# Substitutions in a minibinder against a class B sortase

The target was the class B sortase of Lactobacillus selangorensis.

Target sequence: MDHEKQTTAALAKRVTQKRPAAPHMPAEGRLKINWTKLQQVNPRIKAWIYIPGTHINEPILQGPDNDFYLHHDERNQASILGQIFMDYRNQADFADQNTFIYGHYTHSGERFADLDHYLNQSFLNKHPHVYLYTPTHQYVGTVFAVQSNSAFSQANTHKFTNRRQFSAYLAYLKKHSTVKTKQRTKTIHKVATLWTCTEQATTDDSGTAVSADKARTFVSVSLKKASL

Starting binder sequence: MFSKEEMEEYGKKFAEEKYSHLGLKKLLEVQSQRPPTPEVNARLFAFKYLRENGSKVTILVFVKEVGDKLKVSWYDAKE

Here is the predicted structure of the unmutated complex.
Amino acid sequence: MDHEKQTTAALAKRVTQKRPAAPHMPAEGRLKINWTKLQQVNPRIKAWIYIPGTHINEPILQGPDNDFYLHHDERNQASILGQIFMDYRNQADFADQNTFIYGHYTHSGERFADLDHYLNQSFLNKHPHVYLYTPTHQYVGTVFAVQSNSAFSQANTHKFTNRRQFSAYLAYLKKHSTVKTKQRTKTIHKVATLWTCTEQATTDDSGTAVSADKARTFVSVSLKKASL
Amino acid sequence: MFSKEEMEEYGKKFAEEKYSHLGLKKLLEVQSQRPPTPEVNARLFAFKYLRENGSKVTILVFVKEVGDKLKVSWYDAKE
Repeated sequence: MDHEKQTTAALAKRVTQKRPAAPHMPAEGRLKINWTKLQQVNPRIKAWIYIPGTHINEPILQGPDNDFYLHHDERNQASILGQIFMDYRNQADFADQNTFIYGHYTHSGERFADLDHYLNQSFLNKHPHVYLYTPTHQYVGTVFAVQSNSAFSQANTHKFTNRRQFSAYLAYLKKHSTVKTKQRTKTIHKVATLWTCTEQATTDDSGTAVSADKARTFVSVSLKKASL
Repeated sequence: MFSKEEMEEYGKKFAEEKYSHLGLKKLLEVQSQRPPTPEVNARLFAFKYLRENGSKVTILVFVKEVGDKLKVSWYDAKE
């Protein structure tokens, strides 16, 4: 871990602390988030994401569209790094069946660069959890599928008209996963999808080649609410 | 589909035209990133220039392919 990932680390240090008495949260995810300070930084900060074993310990923004936080940081200043942000169409409290969260891949390890660690089975086995926090709720996320595919693949499904469609989507994700996970899809009722770019070409669902420019890494995370 | 190089040249021309009043002397560095979102073809560029007055400026340009053309969807300059 480079000791100088400083803007994100400085914010995290000011707004998070360990929280020893949270019996419904695994010990590693027991963080107290200073929502008052975060909202003073930017009222568009809707959530916080923490991924053990990575550099990801950052705010999740939600803007008026899916473009603004591609080129603005958490203080709304212009930045080639942008920030981690939730799809503008999603509910900020993770009420949707699938919440999409985007972040840049950078060679220097910022934002969602470390998501490619989940392509490694040993890393997933050691660090299966993604922690999400909002002002009113917190979630234990469990990674259940990881794939590289076209940005326009079936992985890019936002809404579901019935339970059968949602179940078919979960089965699709598990089938196309490059890593094995133990969680059975029938126990999954809510997910978040983490998106970033990839350096590698892949294939789409039809077996057609997809250049690295059009490929994305998708990390699919089942969510269970943990009492505050 | 436009190449990374074609998009870079388009963004560079845009930056130099839009910010000609800043006295841009020499392009020092270009960085770019693909957006993680589902875009057909798009790239965010950072063009770092030395100015005539000796200071530096970075011009950010978000280039998108829309239909058969390139467009700039957003831009800014920072010192």

All structures and outcomes described here were predicted by computation, and none was measured in an experiment.

## Mutant 1: arginine in place of Lys12

The starting binder served as the first template, and arginine in place of its Lys12 was predicted to be tolerated, with no real change. Neither side chain made a lasting contact with the target from this site in the first helix. The exchange preserved a long, positively charged residue away from the interface, and the template kept lysine.

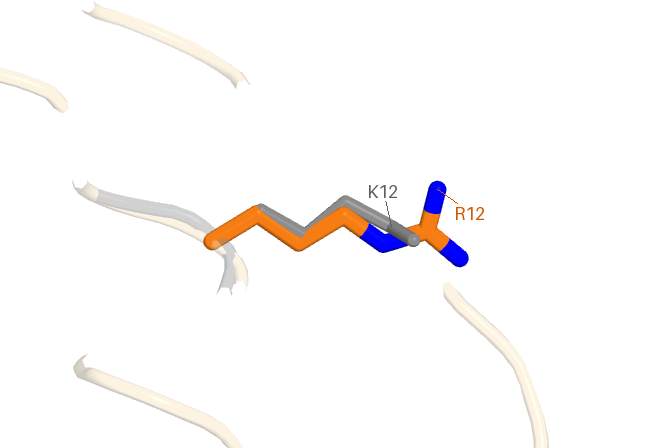
Arginine (orange) in place of binder Lys12 (gray), with no target residue (blue in other close-ups) near enough to be drawn. The close-ups each come from a single predicted structure, whose polar contacts are dashed; only those that persist from model to model count as bonds in the text.

## Mutant 2: tyrosine in place of Phe62

With tyrosine in place of Phe62, in the binder's third strand, the modelled interface deteriorated. Both rings rested against the target's Leu70 and His71, so the contacts alone did not explain the loss. One possibility was that the added hydroxyl had to shed water without finding a hydrogen-bond partner. Phenylalanine stayed.

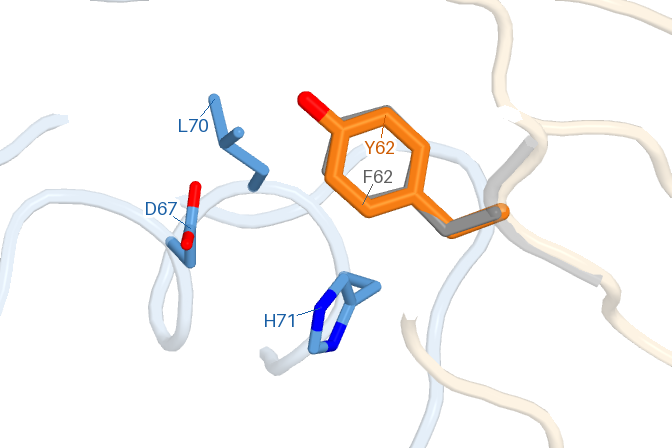
Tyrosine in place of binder Phe62, beside target Asp67, Leu70 and His71.

## Mutant 3: aspartate in place of Pro36

Aspartate in place of Pro36 was predicted to be severely damaging. In the template, this loop proline nestled among the target's Leu70, Tyr102, Gly103, His104 and Thr196, while its backbone hydrogen-bonded to target Arg216. The mutant could not be placed reliably on the target, so its contacts were unknown. A charge was probably costly in such an enclosed site, and the loop also lost the ring that restricted its backbone. The substitution was discarded.

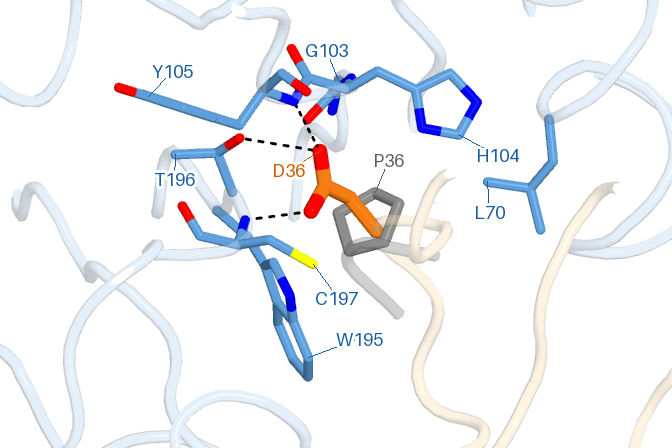
Aspartate in place of binder Pro36, with target residues including Leu70, Gly103, His104 and Thr196.

## Mutant 4: isoleucine in place of Leu60

The modelled interface improved with isoleucine in place of Leu60, in the third strand. Leucine had touched the target's Ala78, Ser79 and Ile80, whereas isoleucine reached only Ala78 and Ser79. Binder Pro36 also lost contact with target Tyr102 and His104, so added contacts could not account for the gain. Isoleucine branches at the beta carbon, a shape that suits strands, and it may have steadied the sheet while still reaching the target. This mutant became the template.

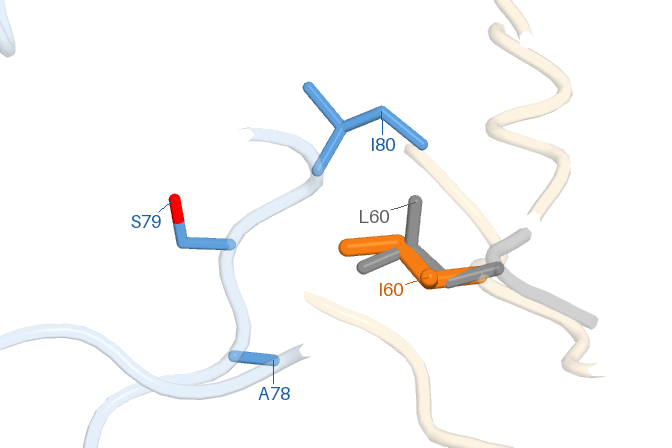
Isoleucine in place of binder Leu60, near target Ala78, Ser79 and Ile80.

## Mutant 5: phenylalanine in place of Leu44

Phenylalanine in place of Leu44, in the second strand, made the modelled interface deteriorate sharply. Leucine had lain against the target's His71 and Ile80, and the ring extended that reach to Leu70 and His104. Binder Pro36 regained target His104, but binder Phe62 lost target His71. The larger residue may have crowded a patch that was already well filled, gaining contacts at a neighbour's expense. Leucine was retained.

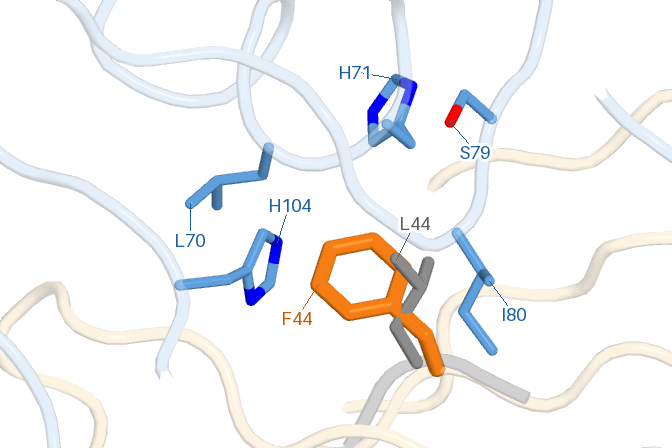
Phenylalanine in place of binder Leu44, among target Leu70, His71, Ser79, Ile80 and His104.

## Mutant 6: aspartate in place of Met1

Aspartate in place of the binder's Met1 left the modelled interface about as good as before. Methionine had leaned on the target's Lys214, and aspartate formed a salt bridge with it instead. At a chain end, where mobility and water tend to weaken charge pairs, the bridge was perhaps worth no more than the packing it replaced. The template was unchanged.

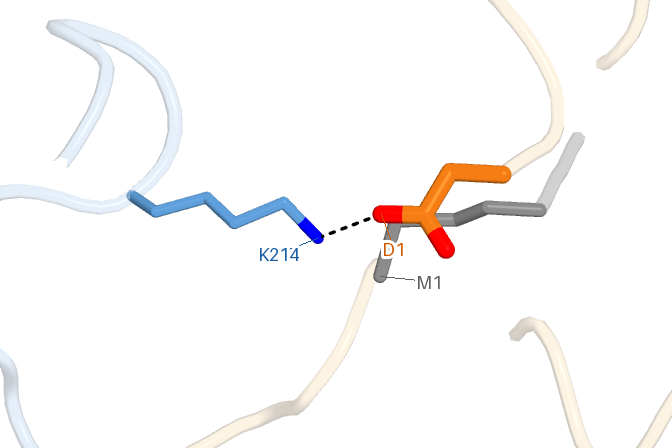
Aspartate in place of binder Met1, next to target Lys214.

## Mutant 7: alanine in place of Pro35

Alanine in place of the binder's loop residue Pro35 was predicted to be highly damaging. It preserved both the contact with target Leu70 and the backbone hydrogen bond to target Arg216. The differences lay elsewhere: binder Pro38 exchanged target Phe152 for Tyr102, and binder Ile60 came away from target Ala78 and Ser79. This suggested that proline held the loop in a shape that helped seat the rest of the binder. Proline stayed.

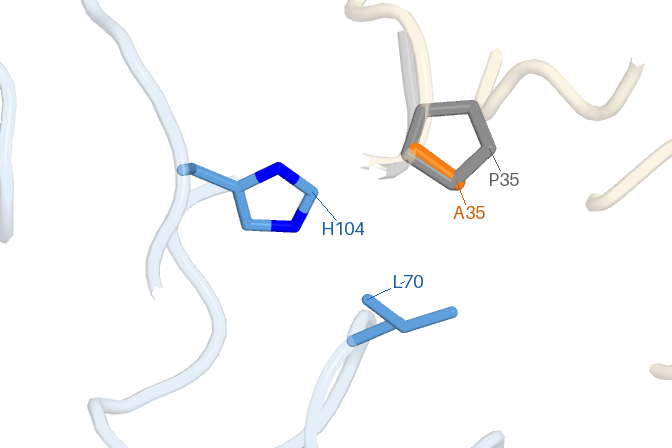
Alanine in place of binder Pro35, with target Leu70 and His104.

## Mutant 8: valine in place of Ile60

With valine in place of Ile60, the modelled interface deteriorated greatly. Isoleucine had reached from the third strand to the target's Ala78 and Ser79, but valine, one carbon smaller, had no persistent partner. Binder Pro36 did recover target His104. Since valine is also beta-branched, strand preference alone seemed insufficient here, and the length shared by leucine and isoleucine probably mattered. The template kept isoleucine.

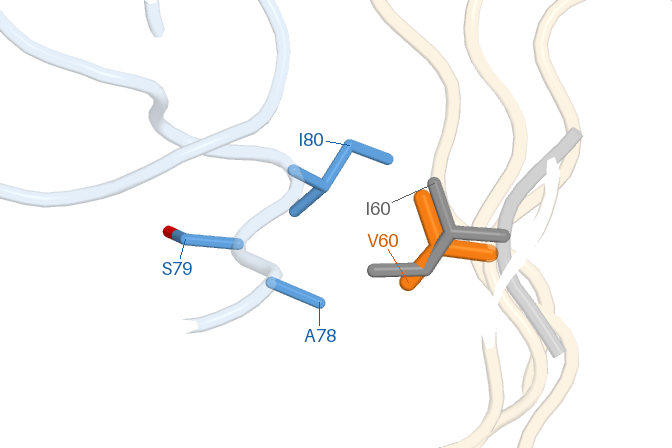
Valine in place of binder Ile60, with target Ala78, Ser79 and Ile80.

## Mutant 9: leucine in place of Ala46

Leucine in place of Ala46, in the second strand, was predicted to do severe damage. Either residue touched the target's Ile80, and binder Gln33 gained a hydrogen bond to that residue's backbone. However, binder Ile60 lost target Ala78 and Ser79, and binder Lys78 lost its hydrogen bond to the backbone of target Ala78. The extra bulk plausibly propped the sheet away from this target loop. Alanine was kept.

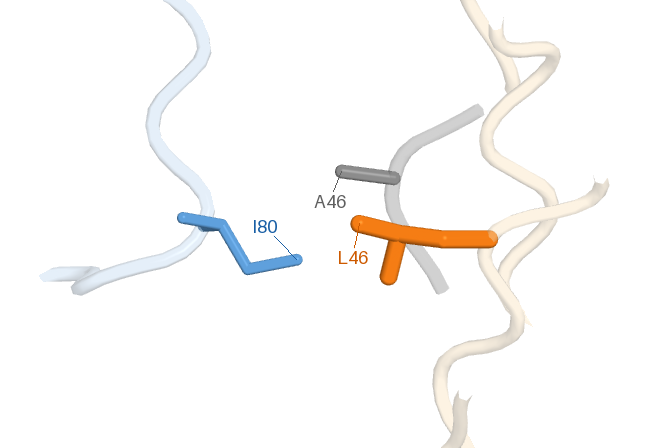
Leucine in place of binder Ala46, beside target Ile80.

## Mutant 10: glutamine in place of Pro36

The modelled interface deteriorated steeply with glutamine in place of Pro36. In this template, proline contacted the target's Leu70, Gly103 and Thr196. Glutamine traded Thr196 for target Tyr102 and His104, kept the backbone bond to target Arg216, and added hydrogen bonds with target Gly103, His104, Trp195 and Cys197. Meanwhile, binder Thr37 lost its own backbone bond to Arg216.

The new bonds may not have repaid the cost of burying an amide and loosening the loop. Proline remained in the template.

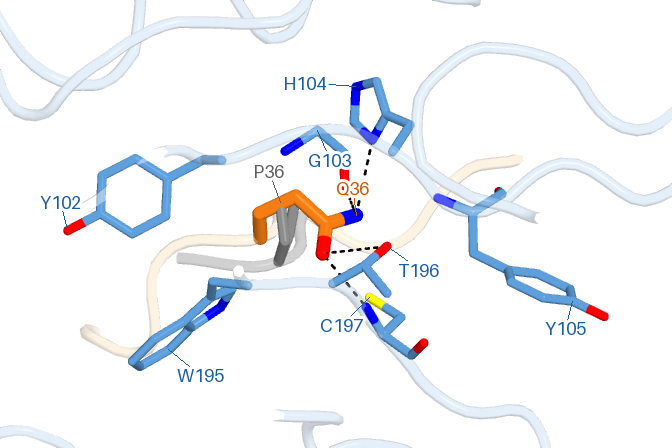
Glutamine in place of binder Pro36, with target residues including Tyr102, Gly103, His104, Trp195 and Cys197.

## Mutant 11: valine in place of Pro36

Valine in place of Pro36 was predicted to be damaging, though less so than aspartate or glutamine. It gave up target Leu70 but added Phe85, Tyr102, His104 and Trp195, with new backbone hydrogen bonds to the last two. Among other shifts, binder Gln33 bonded to the backbone of target Tyr105, and binder Pro35 left target Leu70. A compact nonpolar residue apparently suited the site better than a polar one, yet could not replace proline's ring. The substitution was not adopted.

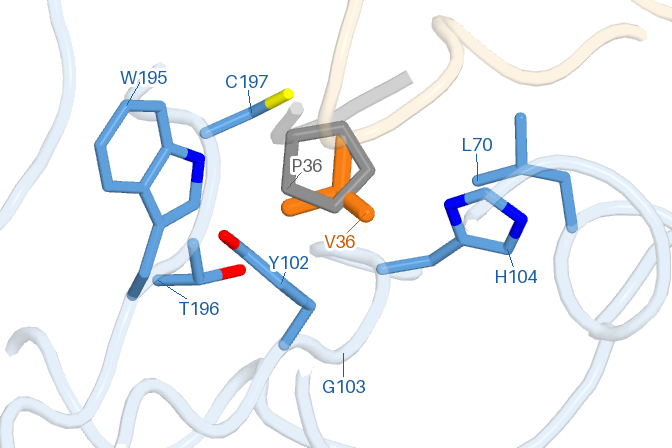
Valine in place of binder Pro36, with target residues including Tyr102, Gly103, His104, Trp195 and Thr196.

## Mutant 12: glutamate in place of Met1

Glutamate in place of the binder's Met1 was predicted to be tolerated, without benefit. As with aspartate, a salt bridge to the target's Lys214 replaced methionine's packing against it. Acids of two lengths thus gave the same result, suggesting that this terminal charge pair offered no net advantage. Methionine stayed.

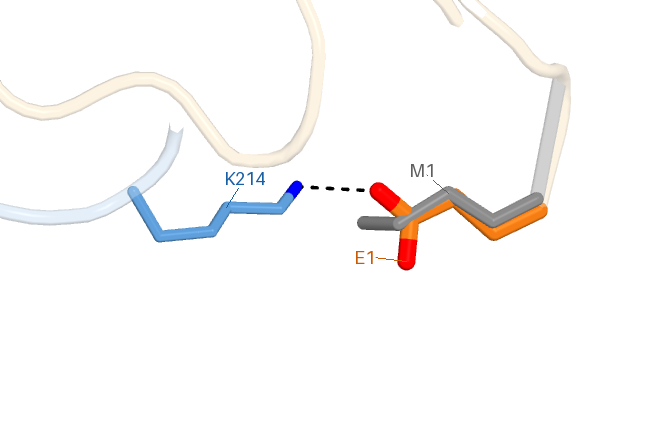
Glutamate in place of binder Met1, next to target Lys214.

## Mutant 13: aspartate in place of Gln33

Aspartate in place of Gln33, in the first strand, caused a large deterioration of the modelled interface. Glutamine had spanned the target's Ile80 and His104, whereas aspartate touched and hydrogen-bonded to His104 alone. Binder Pro36 also lost target Thr196, and binder Lys78 no longer lay against target Ala78. The shorter, charged side chain seemed poorly suited to covering the nonpolar Ile80. Glutamine was retained.

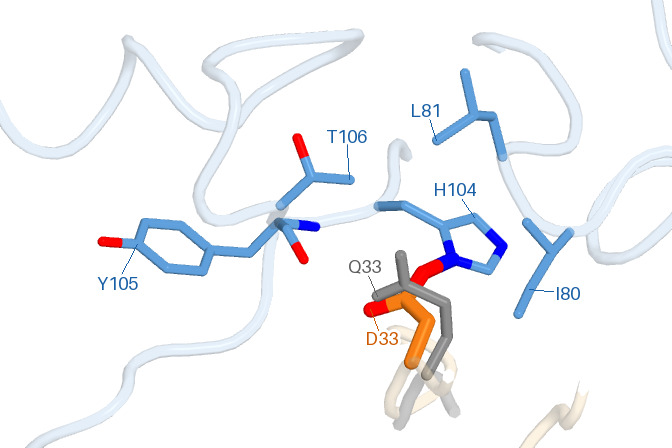
Aspartate in place of binder Gln33, with target residues including Ile80, His104 and Tyr105.

## Mutant 14: methionine in place of Phe45

Methionine in place of Phe45, in the second strand, was predicted to be very damaging. Both residues only grazed the target's Ile80, so direct contact offered no explanation. Elsewhere, binder Gln33 exchanged its packing against Ile80 for a hydrogen bond to that residue's backbone, and binder Pro38 lost target Phe152. The aromatic ring may have supported the binder's own fold and so positioned other residues. It stayed in the template.

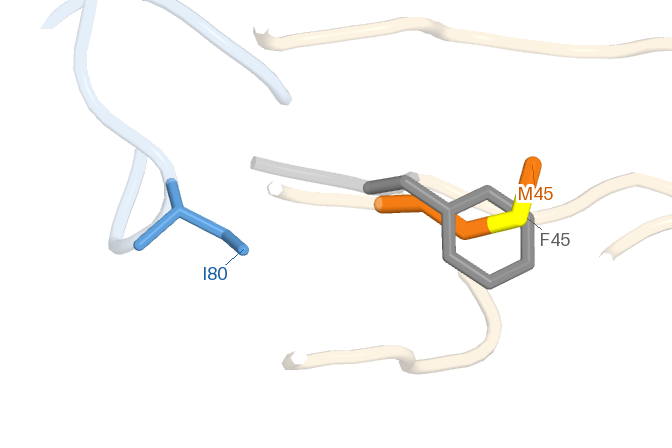
Methionine in place of binder Phe45, near target Ile80.

## Mutant 15: phenylalanine in place of Met7

Phenylalanine in place of Met7, in the first helix, was predicted to be advantageous. Neither residue had a stable contact with the target, but the interface rearranged. Binder Pro36 regained target Tyr102, and binder Val40 took over target Phe152 and Lys214 from binder Pro38 and Met1, respectively. Binder Glu39 also ceased to lie near the like charge of target Asp67.

The benefit was presumably indirect, perhaps through internal packing that adjusted the loop. This mutant became the template, carrying Ile60 with it.

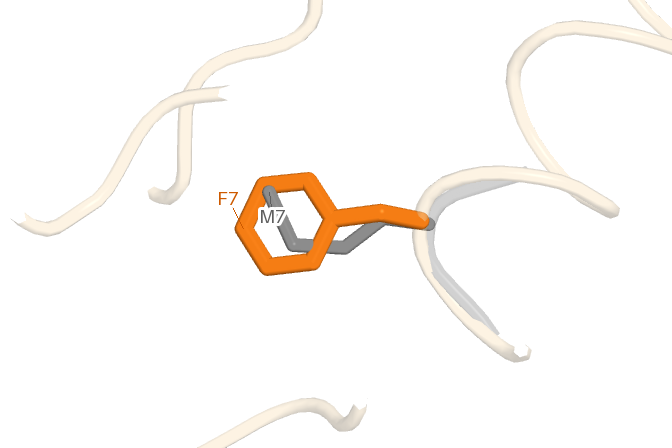
Phenylalanine in place of binder Met7, with no target residue close enough to appear.

## Mutant 16: isoleucine in place of Gln31

With isoleucine in place of Gln31, in the first strand, the modelled interface held level. Both residues touched the target's Ile80, and isoleucine also reached the target's own Met1, while binder Pro38 gained target Tyr102. Contact with a chain end, which is often mobile, may have been worth little. The template kept glutamine.

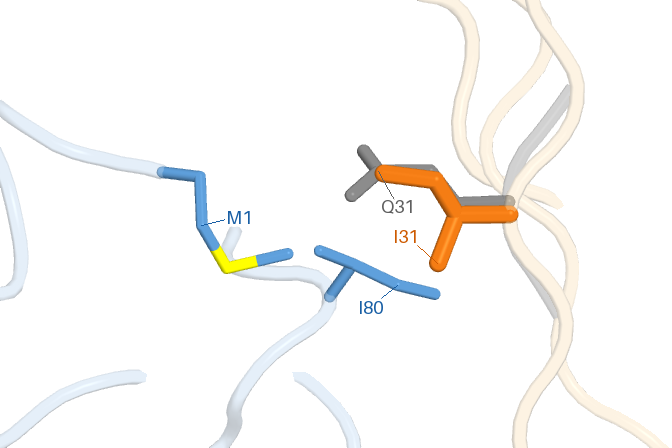
Isoleucine in place of binder Gln31, with target Met1 and Ile80.

## Mutant 17: tyrosine in place of Trp74

Tyrosine in place of Trp74, in the fourth strand, was predicted to be tolerated but brought no gain. Tryptophan had covered the target's His71, His72 and Ala78. The smaller ring kept both histidines and hydrogen-bonded to His72, which may have offset the loss of Ala78. Tryptophan remained.

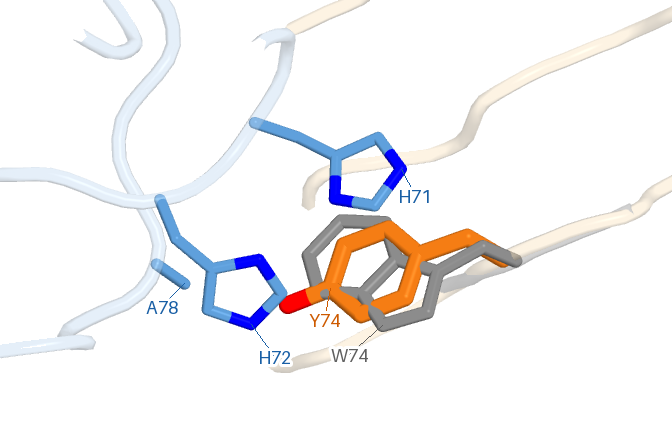
Tyrosine in place of binder Trp74, beside target His71, His72 and Ala78.

## Mutant 18: glycine in place of Lys64

Glycine in place of Lys64, in the third strand, made the modelled interface deteriorate severely. Lysine's salt bridge to the target's Asp67 vanished, as did binder Phe62's contact with that residue. Binder Val40 lost target Phe152 and Lys214, although binder Pro38 gained target Ala151 and Phe152, and binder Glu39 paired with target Arg89. Both the missing bridge and glycine's tendency to destabilize strands could have contributed, and this mutant could not separate them. Lysine was kept.

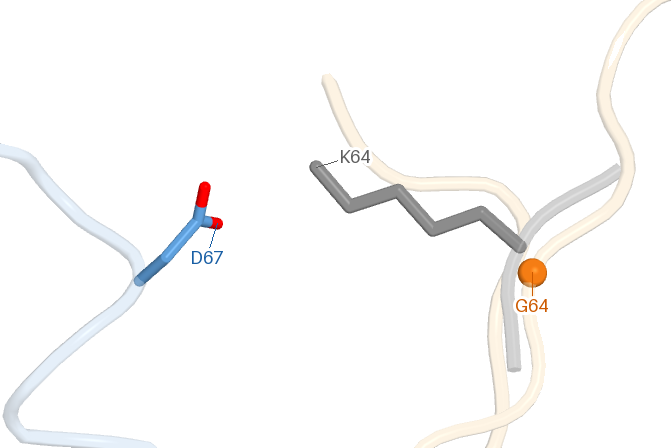
Glycine in place of binder Lys64, with target Asp67.

## The resulting design

The best design was mutant 15, with phenylalanine in place of Met7 and isoleucine in place of Leu60. Its interface was modelled with confidence and was greatly improved over that of the starting binder.

Final binder sequence: MFSKEEFEEYGKKFAEEKYSHLGLKKLLEVQSQRPPTPEVNARLFAFKYLRENGSKVTIIVFVKEVGDKLKVSWYDAKE

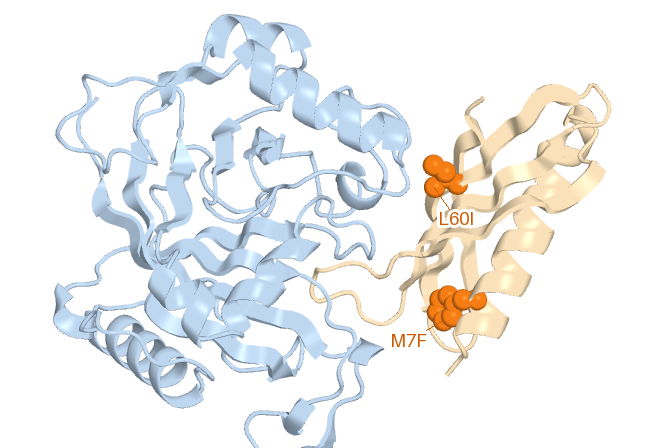
The whole final complex, with the target in pale blue, the binder in pale orange, and binder Phe7 and Ile60 as orange spheres.

## What the predictions favored against this target

One part of the modelled interface rested on the binder's loop from Arg34 to Val40. Arg34 formed a salt bridge with target Asp213, and the backbones of binder Pro35, Pro36 and Thr37 hydrogen-bonded to target Arg216. The predictions favored proline at both 35 and 36, even over replacements that made more contacts.

The other part was the binder's sheet, which covered the target's Leu70, His71 and Ala78 to Ile80. Here the predictions favored closely matched sizes in the binder: glutamine at 33, leucine at 44, a small alanine at 46, isoleucine at 60 and phenylalanine at 62. Lysine at 64 complemented target Asp67, and either tryptophan or tyrosine served at 74. Phenylalanine was preferred at binder positions 7 and 45, probably for structural support, while the substitutions tried at 1, 12 and 31 made little difference.

The changes to avoid, according to the predictions, were replacing Pro35 or Pro36, adding bulk at 44 or 46, shortening 60, adding a hydroxyl at 62, and placing aspartate at 33, methionine at 45 or glycine at 64.